# Fitting a helical minibinder to a sulfite reductase subunit

How do you grip a surface where greasy side chains, hydroxyls, exposed backbone and arginines sit side by side? Nonpolar patches need covering, while any polar group buried along the way needs a partner to replace water. That is the problem posed by the gamma subunit of dissimilatory-type sulfite reductase from Thermodesulfobacteriota.

Target sequence: MEAFTIGNEVAEFSGDGYLLKPELWTEEMAQQIASHVGIANLSENHWVVIHYVRGYWDKNRTSPLISQVSRSTRFRLDQLQALFPMGLARGACRIAGLPKPDGCV

Starting binder, 85 residues: SNLSREEILEMIRQRIREDVEIQVEWLRWLKRIFGPTLEEQLRRADIDMEKLVKWLFRENGIDDPELEQRFIDFAKSLARKRLRQ

Backbone model:
Amino acid sequence: MEAFTIGNEVAEFSGDGYLLKPELWTEEMAQQIASHVGIANLSENHWVVIHYVRGYWDKNRTSPLISQVSRSTRFRLDQLQALFPMGLARGACRIAGLPKPDGCV
Amino acid sequence: SNLSREEILEMIRQRIREDVEIQVEWLRWLKRIFGPTLEEQLRRADIDMEKLVKWLFRENGIDDPELEQRFIDFAKSLARKRLRQ
């Protein structure tokens, strides 16, 4: 279990890199996670997707499908592939501090 | 709603056809980067299609489990066919 400190809080991660308590998530944490998974700097387009997947999870307690992301953000599939070359689960959902998508929340 | 139940169901059917194409393309791309087997792709597609149909039915206020299952089966069959191509 990995952990790091944001202010006075200690955020714990699962062995495969997912935040254990999504309510502790911050945008500062997201930037640090992004660097760890190979995205040096989160662009405005990255943030659009990250906030969409967090909002979707907050409402539905599961991750969105890529088609739902594409329709809602208006990004084409090739744009989404370029933004998250490691996929949605290992990229956007991990950076967004969500439970592992295959874990069925 | 201003739409009849049959109009809503036809919209859902068309959404399934469109969204299956996007999901299949995404799964093919993931196969190229991670190398999952066809069997693994098919299992992921089944999960995705069930999620898609349940979401579409909920978003359109349709509470009919037997009809929902028929739409899930339709979506799975379409996705599996496209992945095998």

Nothing here is measured; every structure and effect is predicted.

At the start, the binder's helix 1 sets W26 against the target's I66, L77, L80 and L88, and offers E18 and D19 to its R71. Helix 2 runs past the target's L65. Each step edits the parent sequence, the best binder so far.

## 1. L52I

With L52I installed, the binder is predicted to be inferior. Isoleucine still meets the target's L65 from helix 2, but hydrogen bonds disappear from binder D19 to target S67 and from binder K51 to target T62 and the S63 backbone. Branching nearer the backbone may disturb how the helices sit.

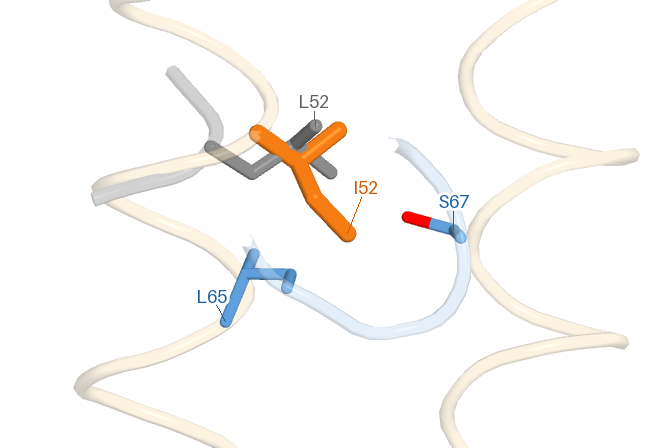
L52I, with the old side chain in gray, the new in orange, and target L65 and S67 in blue. Here and below, any dashes link polar atoms that lie close in one sampled model; the text goes by what most predictions agree on, which may be fewer bonds.

## 2. L52R

Applied to the parent sequence, L52R strongly disfavors predicted binding. Leucine lies against the target's L65, whereas the arginine variant has no reliable placement. A long, charged side chain probably suits this nonpolar contact poorly.

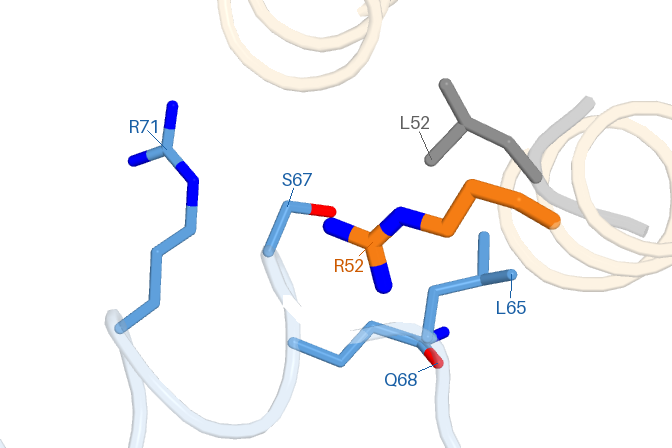
L52R overlaid on the parent's pose, with target L65, S67, Q68 and R71.

## 3. Q23P

Following Q23P, the target is expected to be bound less well. In helix 1, Q23 hydrogen-bonds to the target's S67 and to the backbone of I66 and S67. Proline cannot supply those bonds and tends to kink helices, which may explain why the variant's position is uncertain.

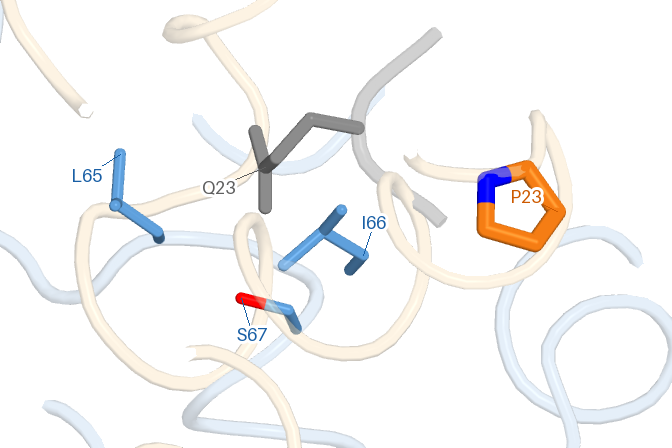
Q23P overlaid on the parent's pose, with target L65, I66 and S67.

## 4. E59K

The E59K variant's computed affinity is about the same as the parent's. Neither side chain at this helix 2 position keeps a lasting hold on the target, so the charge reversal seems to have little to act on.

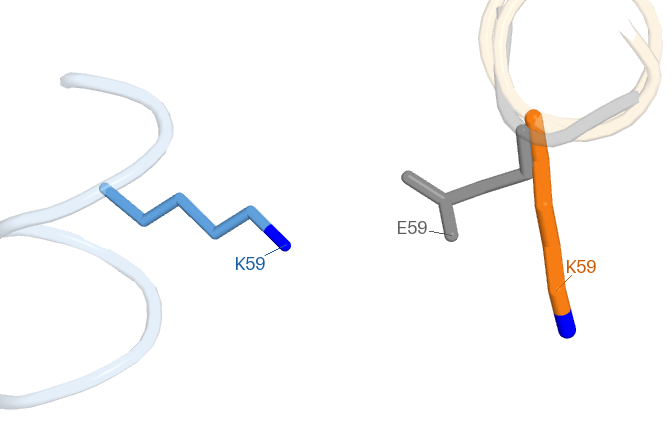
The binder's E59K edit, shown with the target's own K59.

## 5. R44K

Next is R44K, and this binder is modelled to bind far more strongly. In helix 2, arginine has no stable target contact, but lysine reaches G103 in the target's C-terminal tail. Binder I22 also gains target L77, while binder K51 leaves target L65. The slimmer cation may fit better beside the tail, though these modest changes hardly explain so large a gain. R44K joins the parent sequence.

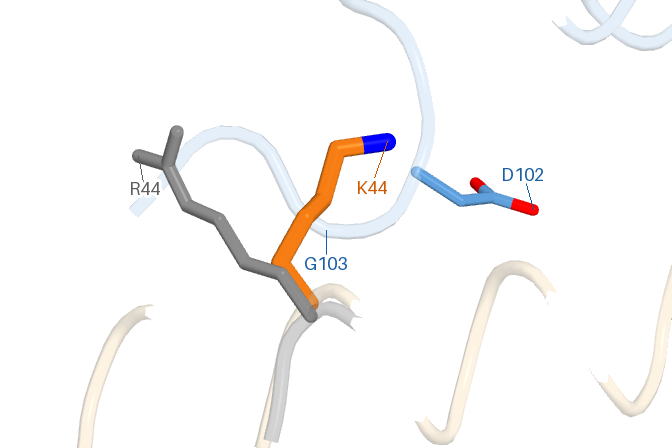
R44K beside target D102 and G103.

## 6. K51R

K51R on this target is a probable impairment, and a large one. From helix 2, lysine hydrogen-bonds to the target's T62 and S63, including the S63 backbone. With arginine, the binder finds no convincing pose. The charge is unchanged, so the broader guanidinium group may be awkward here in this parent.

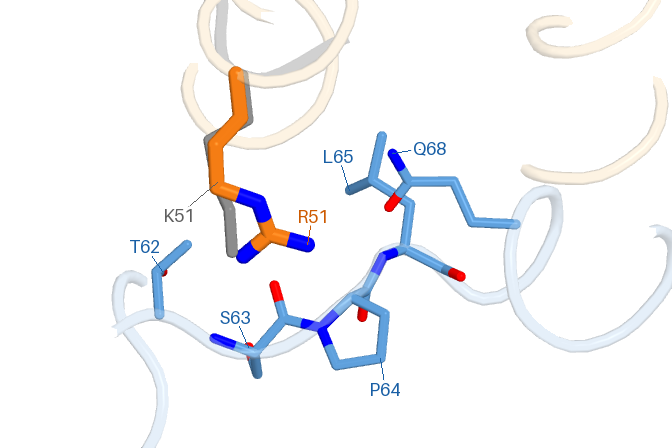
K51R overlaid on the parent's pose, with target T62, S63, L65 and Q68.

## 7. R15M

With R15M in place, predicted binding is much weaker. In helix 1, R15 lies against the target's R71, so removing a like charge might look helpful. Methionine keeps that contact, but the pose shifts: binder I22 loses target L77, and binder Q23 loses its bonds to the target backbone. Arginine may help hold the helix in register.

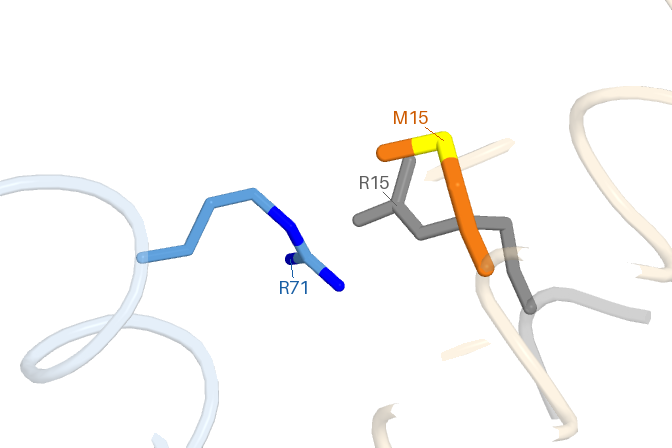
R15M beside target R71.

## 8. K81E

K81E heavily disfavors binding in the prediction. This helix 3 position makes no persistent target contact with either residue, so the contacts do not explain the loss. An effect on the binder's fold or overall charge is possible.

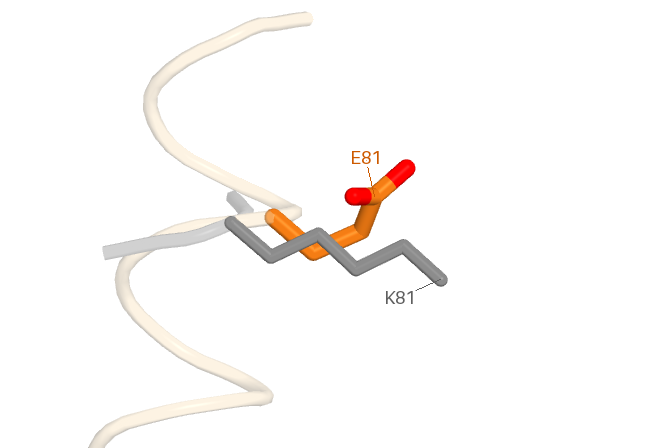
K81E, with no target residue close enough to be drawn.

## 9. L52E

After L52E, the target is expected to be bound far less well. Leucine's contact with the target's L65 gives way to an unresolved pose. Since both charges fare badly here, the cost of burying a charge is a likelier cause than its sign.

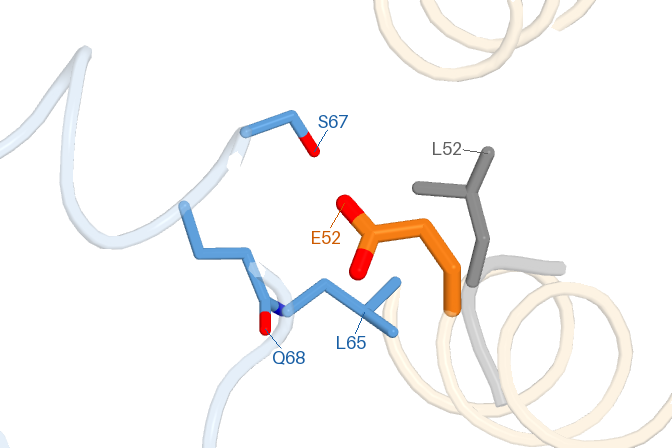
L52E overlaid on the parent's pose, with target L65, S67 and Q68.

## 10. I22H

The I22H variant's predicted affinity is much lower. Isoleucine in helix 1 rests against the target's S67 and L77. Histidine only grazes these and I66, and binder D19 loses its hydrogen bond to target S67. A flat, polar ring seems a poor substitute for aliphatic bulk.

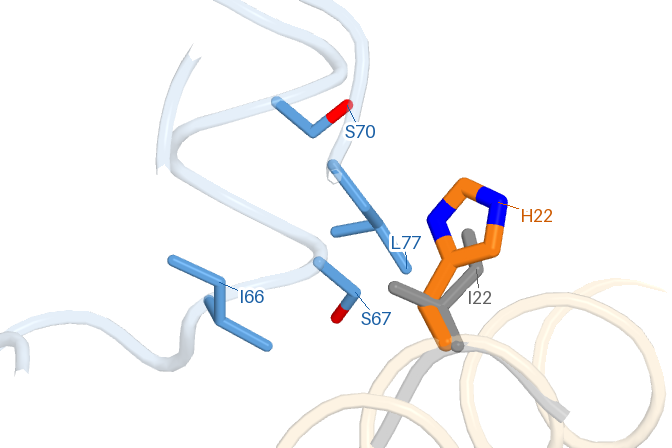
I22H among target I66, S67, S70 and L77.

## 11. F34N

With F34N, the binder is computed to bind about as strongly as its parent. Phenylalanine in helix 1 covers the target's M86 and R90, while asparagine just brushes R90. New contacts may compensate: binder L27 meets target C104, binder I33 meets target M86, and binder D48 hydrogen-bonds to the target's C104 backbone. The edit is not kept.

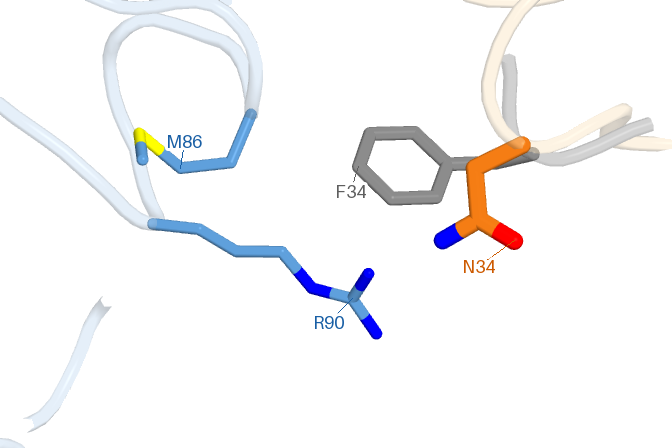
F34N beside target M86 and R90.

## 12. R43K

R43K is a probable wash. The same swap is predicted to help greatly one position along helix 2, but here neither residue settles against the target. That benefit appears specific to its location.

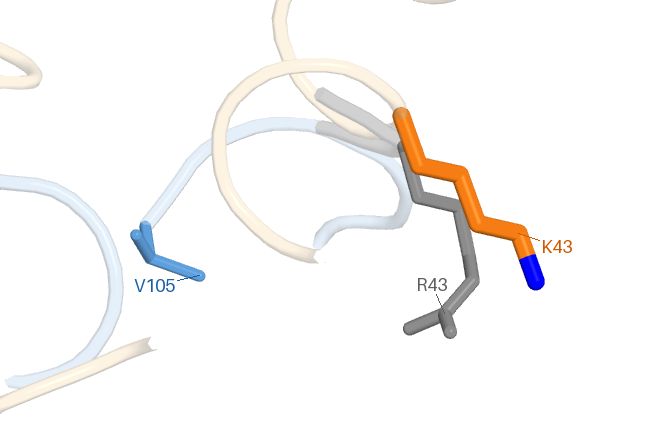
R43K, shown with target V105.

## 13. F34V

Installing F34V gives a binder predicted to be inferior. Like asparagine, valine gives up the target's M86 and scarcely reaches R90, but this time no contacts appear elsewhere. That may be why a small residue is costly here in one case and tolerated in the other.

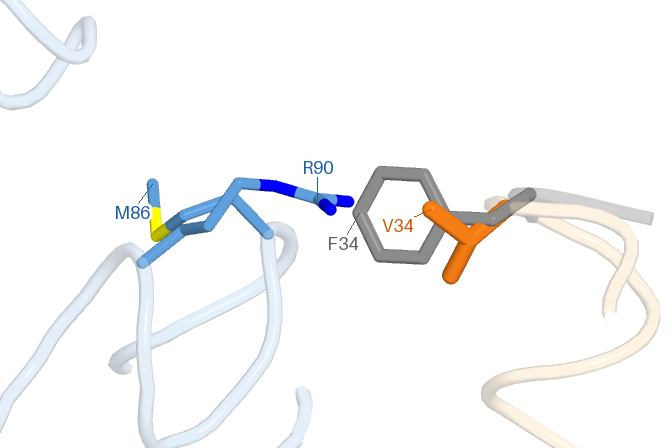
F34V beside target M86 and R90.

## 14. D48F

Applied to the parent sequence, D48F favors predicted binding. Aspartate in helix 2 contacts only the target's L65. Phenylalanine keeps L65 and adds the tail's C104 and V105. The ring plausibly bridges these nonpolar side chains while removing a charge from among them. D48F is carried forward alongside R44K.

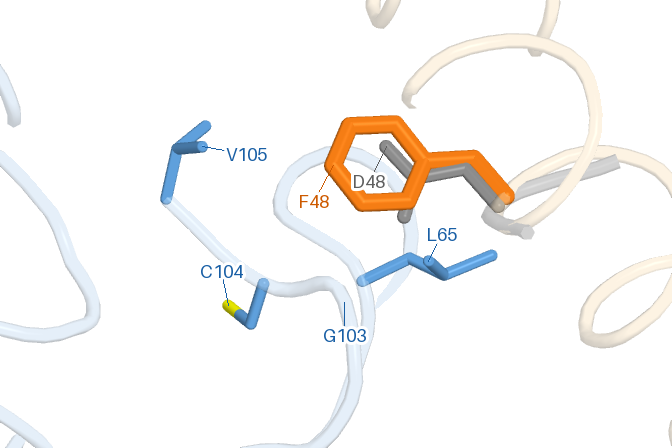
D48F among target L65, G103, C104 and V105.

## 15. K51R

Following K51R on this new parent, the target is expected to be bound about equally well. Arginine keeps the bond to the target's S63 backbone and trades the T62 bond for contact with L65. Binder Q23 loses its bonds to the target backbone. Only D48F separates this from step 6, so F48 may steady the interface enough to tolerate the swap. Lysine stays.

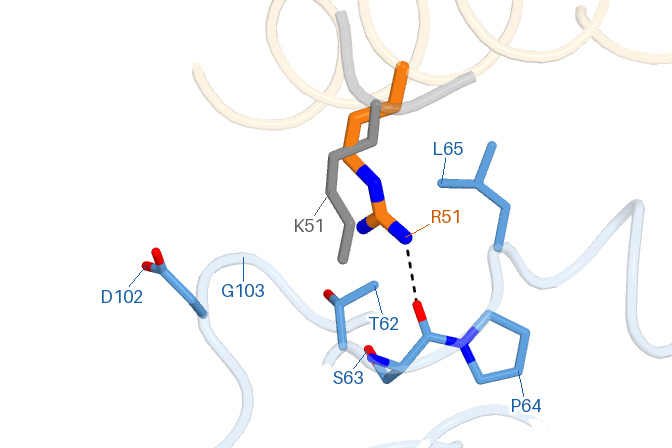
K51R near target T62, S63, L65, D102 and G103.

## 16. F48N

The F48N variant's modelled affinity is lower. Asparagine contacts the target's L65 and G103 and hydrogen-bonds to the C104 backbone, and binder I47 gains target D102. However, the contact with target V105 goes, as do binder Q23's backbone bonds. The new contacts apparently cannot replace the ring's nonpolar coverage.

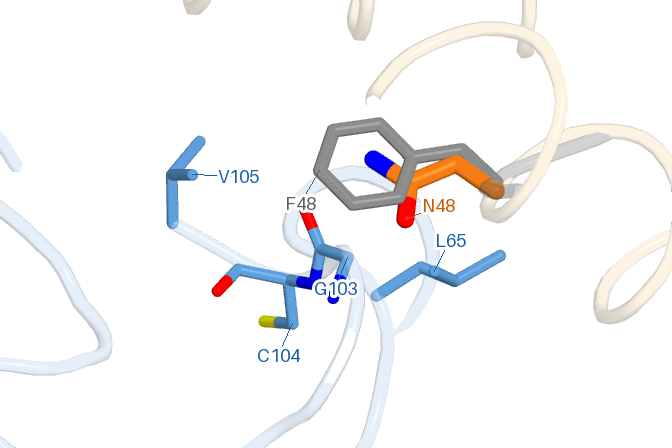
F48N among target L65, G103, C104 and V105.

## 17. L30K

L30K yields a binder predicted to bind more weakly. Leucine in helix 1 now rests against the target's V105, which lysine hardly reaches. A new salt bridge from binder K51 to target D102 does not make up the difference, suggesting again that V105 prefers nonpolar company.

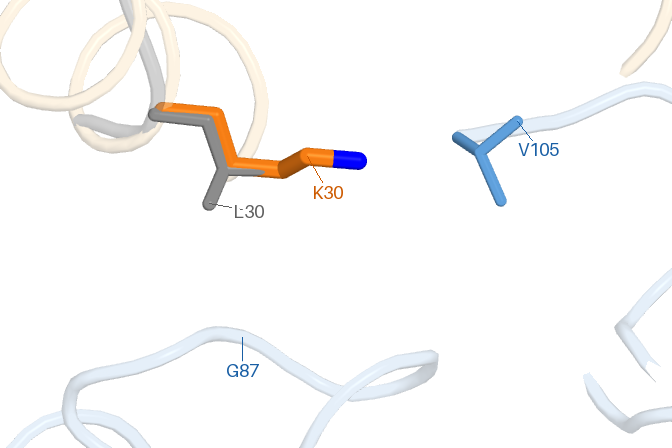
L30K beside target G87 and V105.

## 18. Q23K

Q23K is a probable impairment, and a severe one. Glutamine bonds to the target's S67 and the I66 and S67 backbone, whereas the lysine variant cannot be placed with confidence. Lysine suits helices, so the likely problem it shares with proline is loss of an amide that both donates and accepts hydrogen bonds.

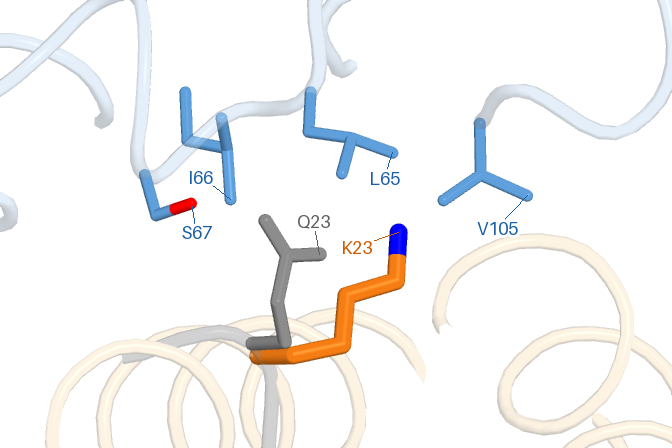
Q23K overlaid on the parent's pose, with target L65, I66, S67 and V105.

## 19. L52N

With L52N installed, the binder is predicted to be far inferior. Asparagine still touches the target's L65, and binder W55 gains target Q68, but the D19 and K51 hydrogen bonds lost with isoleucine vanish here too. Across all four replacements, both leucine's shape and its nonpolar character appear to matter.

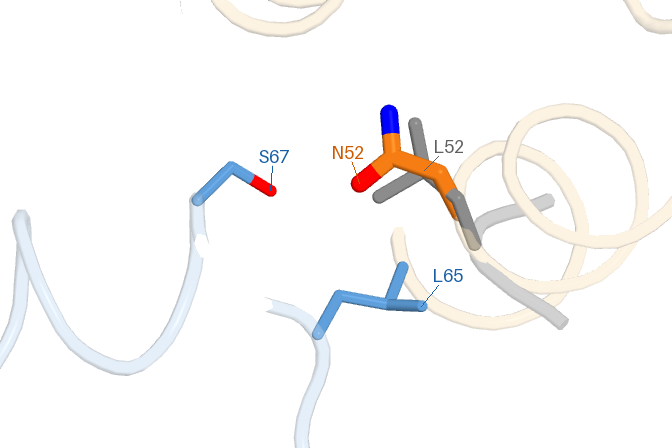
L52N beside target L65 and S67.

## What this target wants

The best design is R44K+D48F, predicted to bind far better than the start, with a confidently modelled interface.

Final sequence: SNLSREEILEMIRQRIREDVEIQVEWLRWLKRIFGPTLEEQLRKADIFMEKLVKWLFRENGIDDPELEQRFIDFAKSLARKRLRQ

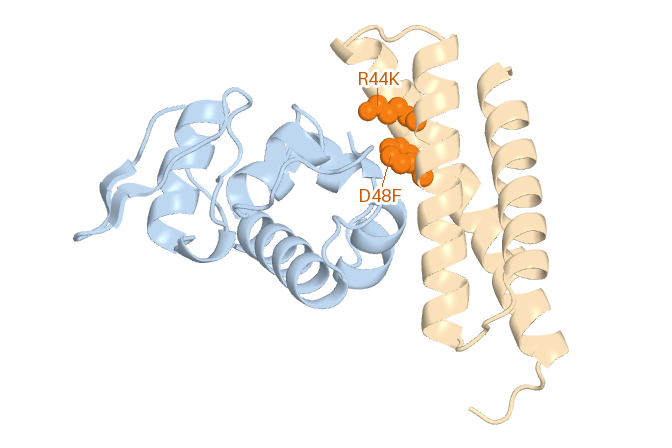
The final complex, with the target pale blue, the binder pale orange, and K44 and F48 as orange spheres.

The predictions favor nonpolar coverage on both contacting helices: binder I22 against target L77, leucine specifically at binder position 52 against target L65, and binder L30 and F48 against the target's tail. Lysine is favored over arginine at binder position 44, which ends up beside target V105. Binder W26 and W29 cover the target surface around Q81 and G87, though neither was edited.

The favored polar contacts are binder Q23's amide at target I66 and S67, and binder K51 at target T62 and S63, where arginine is tolerated only alongside F48. Binder E18 and D19 form salt bridges with target R71. Binder positions 43 and 59 accept lysine, and F34 can give way to asparagine, but valine there carries a cost.

The predictions argue against polar or charged residues at binder positions 22, 30, 48 and 52, and against giving up the amide at 23. They also favor keeping the binder's R15 and K81, even though one faces a like charge and the other has no lasting contact with the target.